# Mutations in a minibinder against sporulation protein YabP

The target is sporulation protein YabP from Oscillospiraceae.

Target sequence: MEKLSRAQGADIVHNLIMENRAHLNVSGVEDVESFNDEEIILHTKMEVLIVTGSELKINKLSVDAGEVEIEGYIDCLRYAAPRASAGGFLSRIFK

Starting binder sequence: SRRKRALKRFFRRSIRRVRRARRDGDVSDEQRREARKLIRVIRELLEIADRNPIIGEETVAEFFNKLGEAFPKGALEDFRRQLFRVLKEAREN

Modelled complex:
């Protein structure tokens, strides 16, 4: 007998929880592509999550749990296909 | 701690890579300024790692926030990914 719903029986691997458009918890984070105060790009188990806003910062980043706490003024959350990174001198150093 | 040692090793290695790239004959004045800025920021990250007995979630967030404040999106994608992986591997080993 299942103790969980059918959806939970397929394992929940990624969640978004947002409060007041100001605090966002993201789970299932596999990699961090970029951070700044206007855009945060996270690779998740459900593709690339792009968080857009202002005064964005990361409060906590648990690499072991794959969880990120984001704070700021959140305007948009969207999922996108992987993007080409910006090229340039600094990118060549660490490719 | 193991995580702390792995981080410091990664940051020092990263500084060496940036210094090597600065010596390239094709480096413009703007690129030279970018390299100096990156070395300065990595030294700040080293200092943060040094003075914290435990590299906790708030400290890790501080690393990424400082990088995001100093550099535009996409400029250091590979460095940030490598930093993330170093943190993850040191925890699992």
């Amino acid at each position: 007998m299942e103790k969980l719903s059918r959806a939970q029986g397929a394992d929940i691997v990624h969640n978004l929880i947002m409060e007041n458009r100001a605090h966002l918890n993201v789970s299932g984070v596999e990699d961090v592509e970029s951070f700044n105060d206007e855009e945060i790009i996270l690779h998740t188990k459900m593709e690339v999550l792009i968080v857009t806003g202002s005064e964005l910062k990361i409060n906590k980043l648990s690499v072991d749990a794959g969880e990120v706490e984001i704070e700021g003024y959140i305007d948009c959350l969207r999922y996108a296909a992987p993007r080409a990174s910006a090229g340039g001198f600094l990118s060549r150093i660490f490719k | 701690s193991r995580r702390k040692r792995a981080l410091k090793r990664f940051f020092r290695r990263s500084i060496r890579r940036v210094r090597r790239a600065r010596r390239d004959g094709d480096v413009s004045d703007e690129q030279r300024r970018e390299a100096r800025k990156l070395i300065r920021v990595i030294r700040e990250l080293l200092e943060i790692a040094d003075r914290n007995p435990i590299i906790g979630e708030e400290t890790v967030a501080e690393f990424f926030n400082k990088l995001g404040e100093a550099f535009p999106k996409g400029a250091l994608e590979d460095f940030r990914r490598q930093l993330f992986r170093v943190l993850k591997e040191a925890r699992e080993n």

All structures and changes in binding described here are computed predictions, not laboratory observations.

## p.Leu38Met

Leu38, in the binder's second helix, rests against target Phe94. True or false: p.Leu38Met leaves the binder weaker than the parent, meaning the best design so far?

False; predicted binding is about the same, and the starting design remains the parent. Methionine keeps the contact and also reaches target Leu90, so one hydrophobic side chain seems to stand in for another.

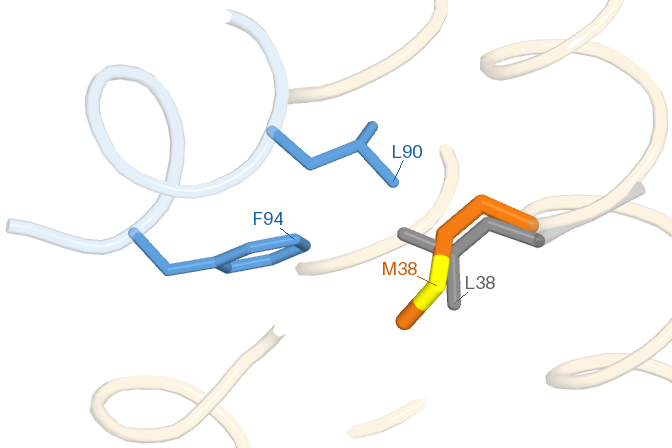
Binder p.Leu38Met beside target Leu90 and Phe94, with the old side chain gray, the new one orange and target residues blue. In every panel, a dashed line is a polar contact in that particular model; the text follows the consensus of the predictions, so the two can differ.

## p.Ala21Glu/p.Gln31Glu

Binder Ala21, in helix 1, touches target Phe89 and Ile93, while binder Gln31, in helix 2, touches the same phenylalanine. Would binding be better or worse after p.Ala21Glu/p.Gln31Glu?

Neither; it is expected to be similar, and the parent stays. Both glutamates preserve those contacts, perhaps by packing with their carbon stems while their charges face water.

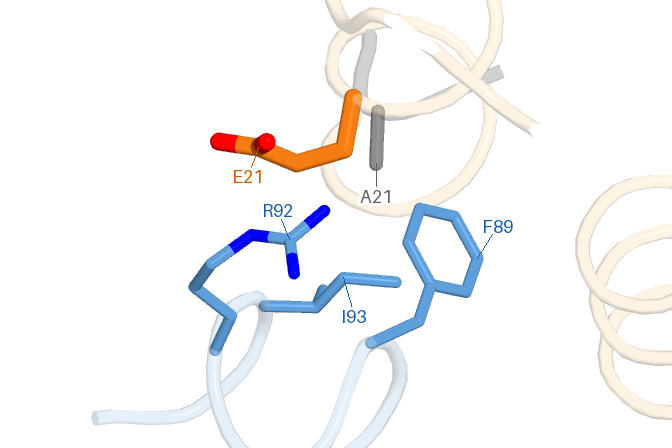
Binder p.Ala21Glu with target Phe89, Arg92 and Ile93.

## p.Glu34Leu

Glu34, in binder helix 2, lies against target Leu90. What is the verdict on p.Glu34Leu: tighter, looser or the same?

About the same in the prediction, so it is not kept. Leucine meets the same target residue with no evident reward for being more hydrophobic. Elsewhere, binder Pro72 gains a backbone hydrogen bond to target Asn36, while binder Lys73 loses its salt bridge to target Glu39.

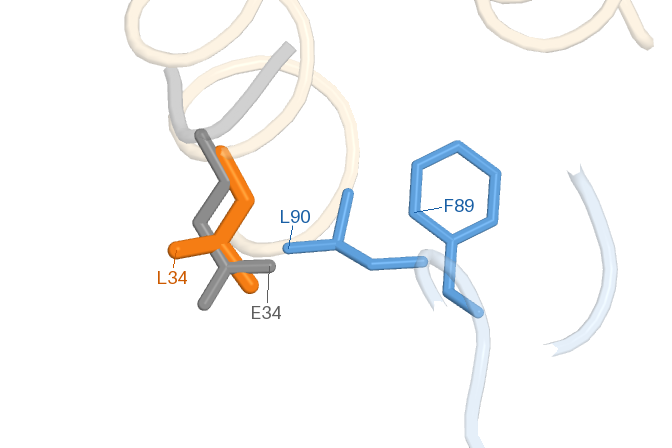
Binder p.Glu34Leu near target Phe89 and Leu90.

## p.Ala75Val

Ala75, in a binder loop, only grazes target Leu90 and Ser91. Would p.Ala75Val compromise the binder's hold?

Probably not; the modelled hold is much the same, and the parent is retained. The larger valine settles against target Leu90, but that extra packing appears to add little.

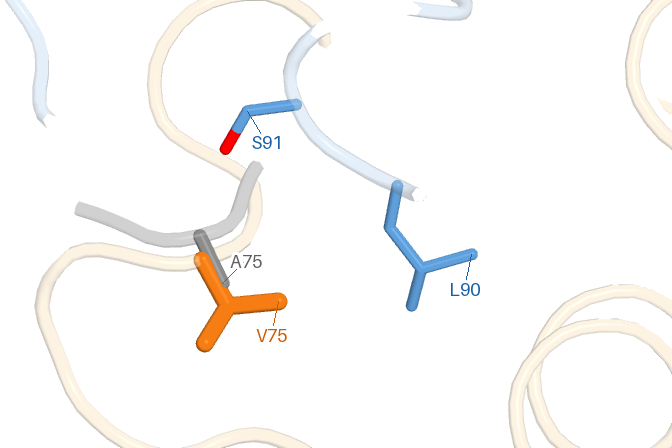
Binder p.Ala75Val with target Leu90 and Ser91.

## p.Gln31Glu

This step changes only binder Gln31, the helix 2 neighbor of target Phe89. Could you tell me whether p.Gln31Glu binds more tightly or more loosely than the parent?

Neither; it is predicted to bind about as well and is set aside. Glutamate, similar in shape to glutamine, still touches the ring. The salt bridge from binder Lys73 to target Glu39 disappears again, suggesting that it matters little.

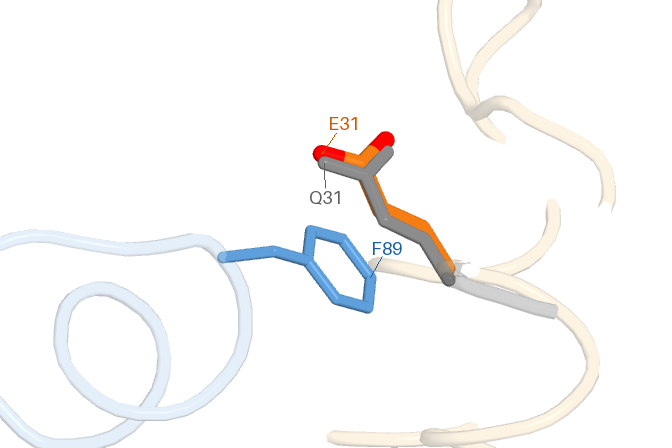
Binder p.Gln31Glu next to target Phe89.

## p.Glu57Pro

Glu57, in binder helix 3, lies along target Lys60, Leu61 and Ser62. It hydrogen-bonds to the serine and, backbone to backbone, to the leucine. Is p.Glu57Pro worth synthesizing if the goal is tighter binding?

Likely yes; predicted binding improves, and this variant becomes the parent. Proline gives up the hydrogen bond to target Ser62 but still packs against Lys60 and Ser62 and keeps the backbone bond to Leu61. Its rigid ring may hold the binder's backbone in a shape that suits this target strand.

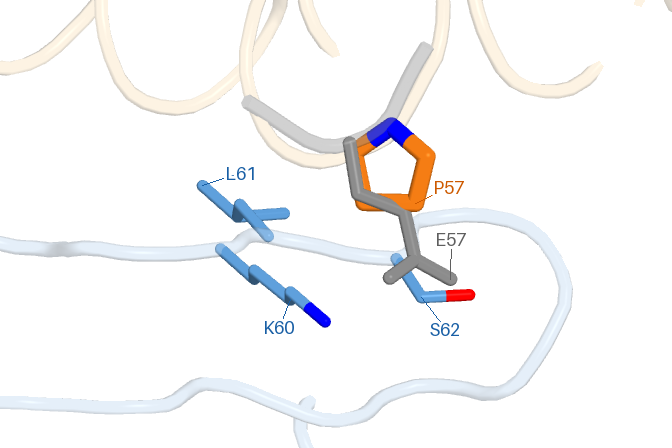
Binder p.Glu57Pro alongside target Lys60, Leu61 and Ser62.

## p.Lys73Leu

In the new parent, binder loop residue Lys73 merely brushes target Asn36. True or false: with p.Lys73Leu, the binder falls behind the parent?

False; computed binding is about level, so the parent stands. Leucine packs against target Ser34, Phe35 and Glu39, and nearby binder residues gain hydrogen bonds to target Ser34 and Ser91. However, binder Val18 loses touch with target Ile93, as does binder Ala21 with target Phe89, which may offset the gains.

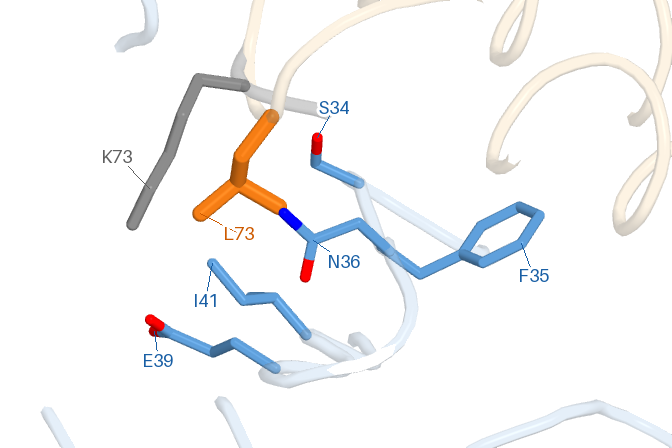
Binder p.Lys73Leu among target Ser34, Phe35, Asn36, Glu39 and Ile41.

## p.Arg3Tyr/p.Glu34Ile

Arg3, in binder helix 1, forms a salt bridge with target Asp64, and binder Glu34 touches target Leu90. Would the design bind better or worse after p.Arg3Tyr/p.Glu34Ile?

Far worse, according to the prediction, and the pair is dropped. Tyrosine finds no lasting partner, while isoleucine still meets target Leu90. Packing also shifts around target Phe89, Ile93 and Phe94. The lost salt bridge is a plausible cause, but isoleucine's branched side chain could also unsettle its helix, and neither mutation is tested alone.

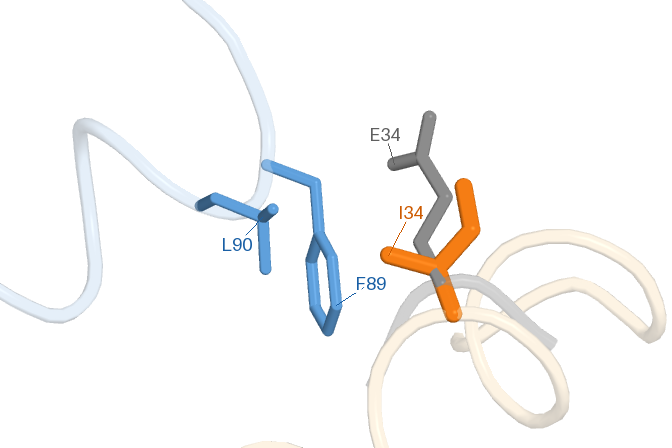
Binder p.Glu34Ile with target Phe89 and Leu90.

## p.Leu7Ala/p.Glu77Arg

Binder Leu7, in helix 1, has no stable contact with the target. Binder Glu77, in helix 4, hydrogen-bonds to target Ser85 and sits against target Glu33, another negative charge. How does p.Leu7Ala/p.Glu77Arg come out: tighter, looser or the same?

Tighter, as modelled, and both mutations pass into the parent. Arginine stays against target Glu33 and hydrogen-bonds to target His43 and the backbone of target Arg83, while alanine makes no steady contact. Relief of charge repulsion is a likely explanation, though a contribution from the alanine cannot be separated out.

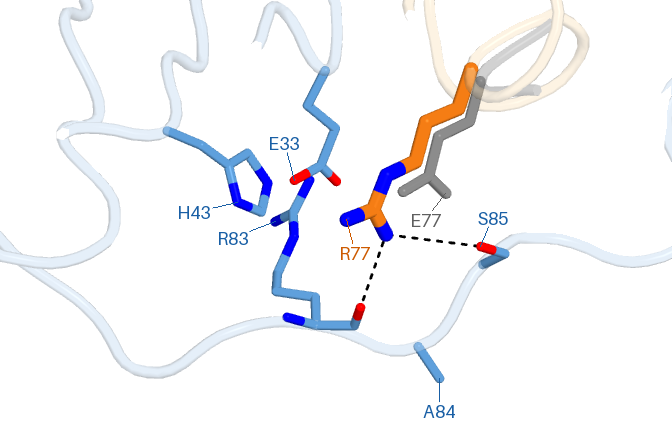
Binder p.Glu77Arg with target Glu33, His43, Arg83, Ala84 and Ser85.

## p.Glu34Asp

Binder Glu34 still leans on target Leu90. Would shortening it with p.Glu34Asp loosen the binder's grip?

That is unlikely; the predicted grip hardly changes, and the parent keeps glutamate. Aspartate maintains the contact. Since leucine is also tolerated here, this position seems to have no strong need for a charge.

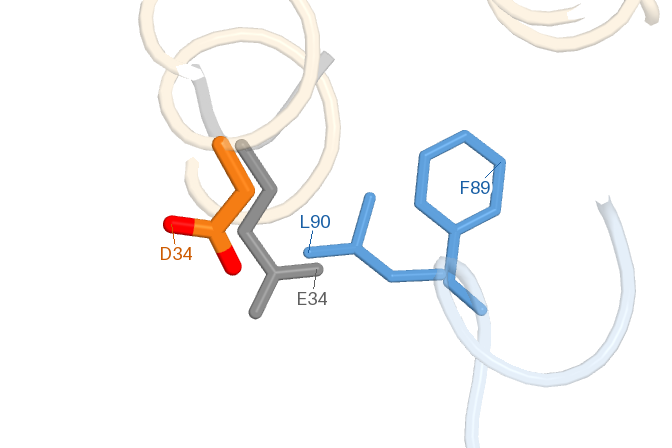
Binder p.Glu34Asp beside target Phe89 and Leu90.

## p.Arg80Asn

Arg80, in binder helix 4, rests on target Ser34. Does the p.Arg80Asn variant hold the target more tightly or more loosely than the parent does?

More tightly, by the prediction, and it becomes the new parent. Asparagine hydrogen-bonds to the backbone of target Glu33. Binder Asp78 also gains hydrogen bonds to target Ser85 and Ser91, and binder Gln82 now packs against target Phe94. A shorter polar side chain may fit the target strand better and let neighboring residues settle into place.

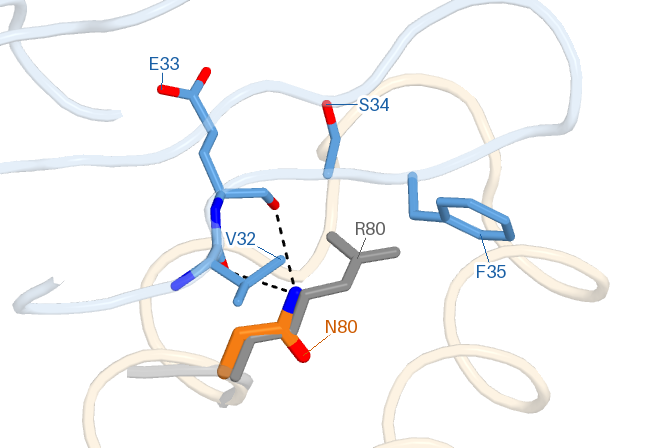
Binder p.Arg80Asn alongside target Val32, Glu33, Ser34 and Phe35.

## p.Ala61Tyr

Ala61, in binder helix 3, nestles against target Ile58, Asn59 and Lys60. Is p.Ala61Tyr worth making for someone who wants a tighter binder?

No; it is predicted to bind far worse and is not carried forward. Tyrosine touches the same residues, but binder Pro57 loses its backbone bond to target Leu61 and its contact with target Ser62. Binder Glu58 also parts from target Lys60. The bulky ring probably wedges the helix away from the strand.

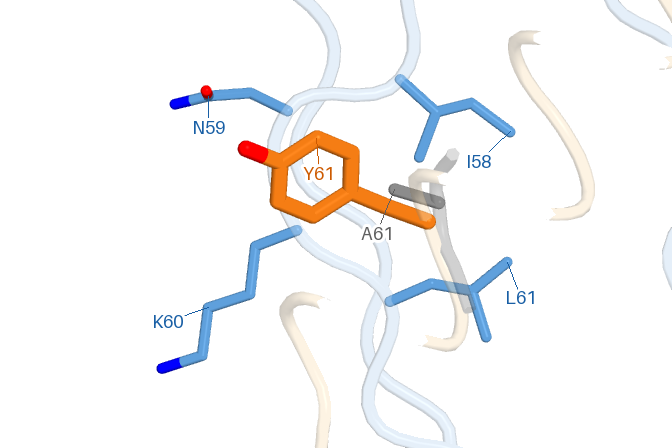
Binder p.Ala61Tyr with target Ile58, Asn59, Lys60 and Leu61.

## p.Ala61Gln/p.Arg77Gln

Binder Ala61 faces target Ile58 through Lys60, while binder Arg77 engages target Glu33, His43, Ser85 and the Arg83 backbone. True or false: with p.Ala61Gln/p.Arg77Gln, the binder no longer matches the parent?

True; computed binding is much weaker, and both mutations are discarded. Binder Gln61 keeps alanine's neighbors, but binder Gln77 touches only target Glu33, without arginine's hydrogen bonds or positive charge. Binder Asn65 also loses contact with target Phe35. Crowding at position 61, lost interactions at position 77, or both could be responsible.

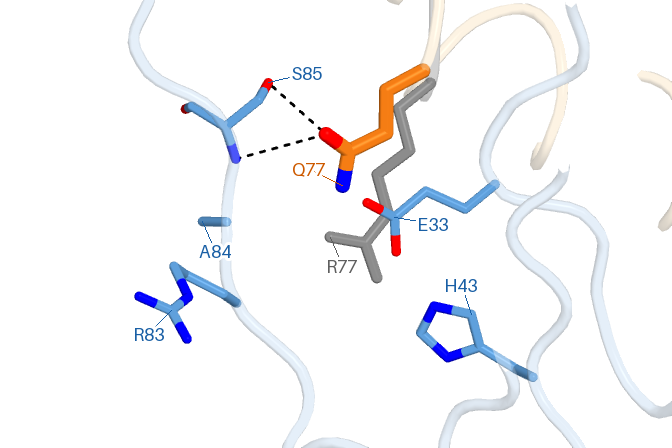
Binder p.Arg77Gln near target Glu33, His43, Arg83, Ala84 and Ser85.

## p.Gln82Glu

Gln82, in binder helix 4, lies against target Phe94 and hydrogen-bonds to its backbone. Is binding better or worse after p.Gln82Glu?

Neither; the prediction is similar, leaving the parent in place. Glutamate has no steady partner on the target, and binder Arg77 loses its bond to the target Arg83 backbone. The contacts do not explain why these losses cost so little.

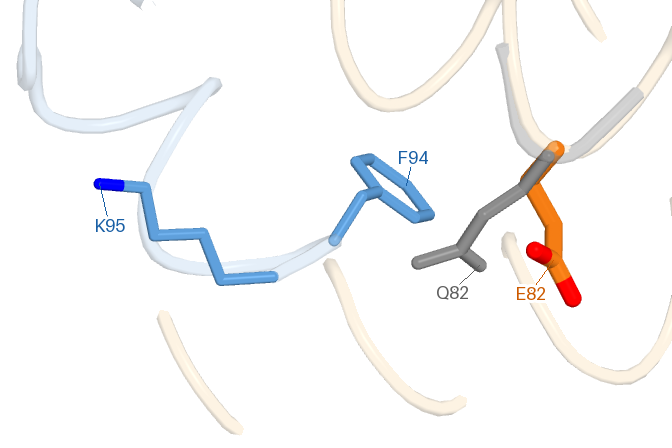
Binder p.Gln82Glu with target Phe94 and Lys95.

## p.Gln82Ile

The same binder glutamine, with its packing and hydrogen bond at target Phe94, now gives way to a hydrophobic residue. Tighter, looser or the same with p.Gln82Ile?

About the same, as computed, so glutamine stays. Isoleucine keeps the packing without the hydrogen bond, again suggesting that this bond is dispensable. Binder Arg81 also loses its salt bridge to target Asp31, and binder Asn65 its contact with target Phe35.

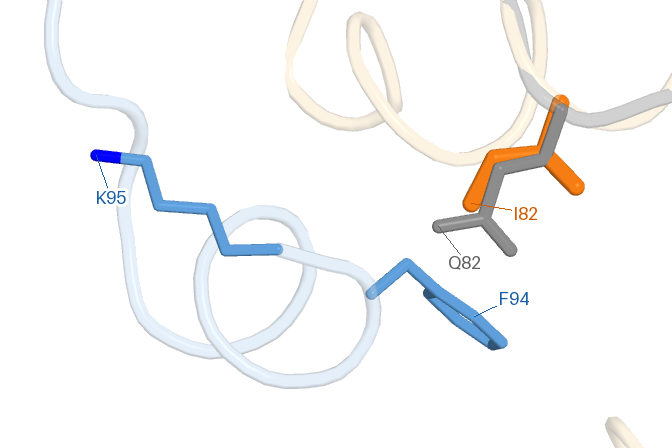
Binder p.Gln82Ile beside target Phe94 and Lys95.

## p.Glu47Asp

Glu47, in binder helix 2, makes no sustained contact with the target. Would p.Glu47Asp put the binder's hold at risk?

Probably not; the hold is expected to stay about the same, and the parent is unchanged. Aspartate keeps the negative charge and likewise lies clear of the target, which presumably explains the lack of effect.

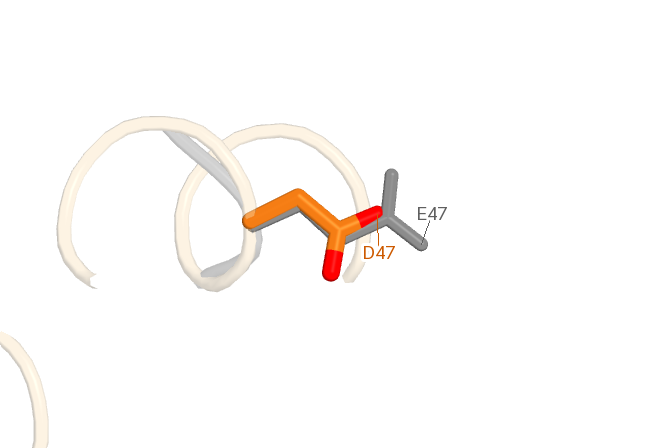
Binder p.Glu47Asp, with no target residue near enough to be drawn.

## p.Arg91Asn

Arg91, in a loop near the binder's C terminus, forms a salt bridge with target Asp64. Can you say whether p.Arg91Asn binds more tightly or more loosely than the parent?

Neither; modelled binding is comparable, and the mutation is not adopted. Asparagine packs against target Asp64 and hydrogen-bonds to it, which may make up for the missing charge pair. Binder Asn65 loses its contact with target Phe35.

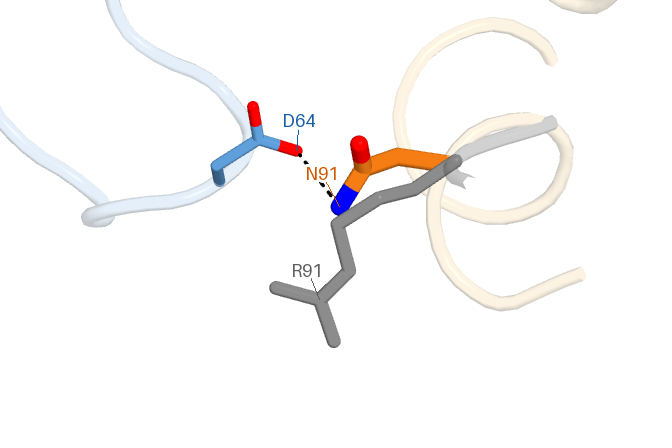
Binder p.Arg91Asn next to target Asp64.

## The design with p.Leu7Ala/p.Glu57Pro/p.Glu77Arg/p.Arg80Asn

Which variant ranks highest overall? It is the one carrying these four mutations, which is predicted to bind far better than the starting design and has a confidently modelled interface.

Final binder sequence: SRRKRAAKRFFRRSIRRVRRARRDGDVSDEQRREARKLIRVIRELLEIADRNPIIGPETVAEFFNKLGEAFPKGALRDFNRQLFRVLKEAREN

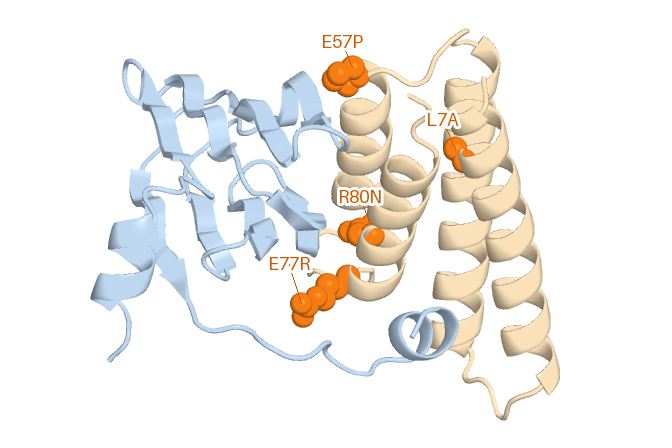
The whole final complex, with the target pale blue, the binder pale orange and side chains that differ from the start as orange spheres.

## What does YabP want from a binder?

Along the target strand from Ile58 to Ser62, the predictions favor a close fit by binder helix 3. That means proline at binder position 57, with its backbone bond to target Leu61, and a small alanine at 61. Binder Val60 and Phe64 add hydrophobic packing, and binder Asn65 bonds to the target backbone.

Around target Glu33 and His43, they favor a short, polar asparagine at binder position 80 and apparently arginine at 77, although that position only ever changes together with another. Binder Phe84 covers nearby target Val29, Leu61 and Val63.

In the best design, the target helix bearing Phe89, Leu90, Ile93 and Phe94 meets hydrophobic binder residues, including Val18, Leu38, Phe71, Leu76 and Phe79. Further hydrophobic contact with target Leu90 brings no predicted gain, and binder positions 21, 31, 73, 82 and 91 tolerate the replacements tried.

The predictions argue most directly against bulk at binder position 61. Less certainly, because the evidence comes from paired mutations, they also disfavor a negative charge beside target Glu33 and the loss of binder Arg3's salt bridge to target Asp64.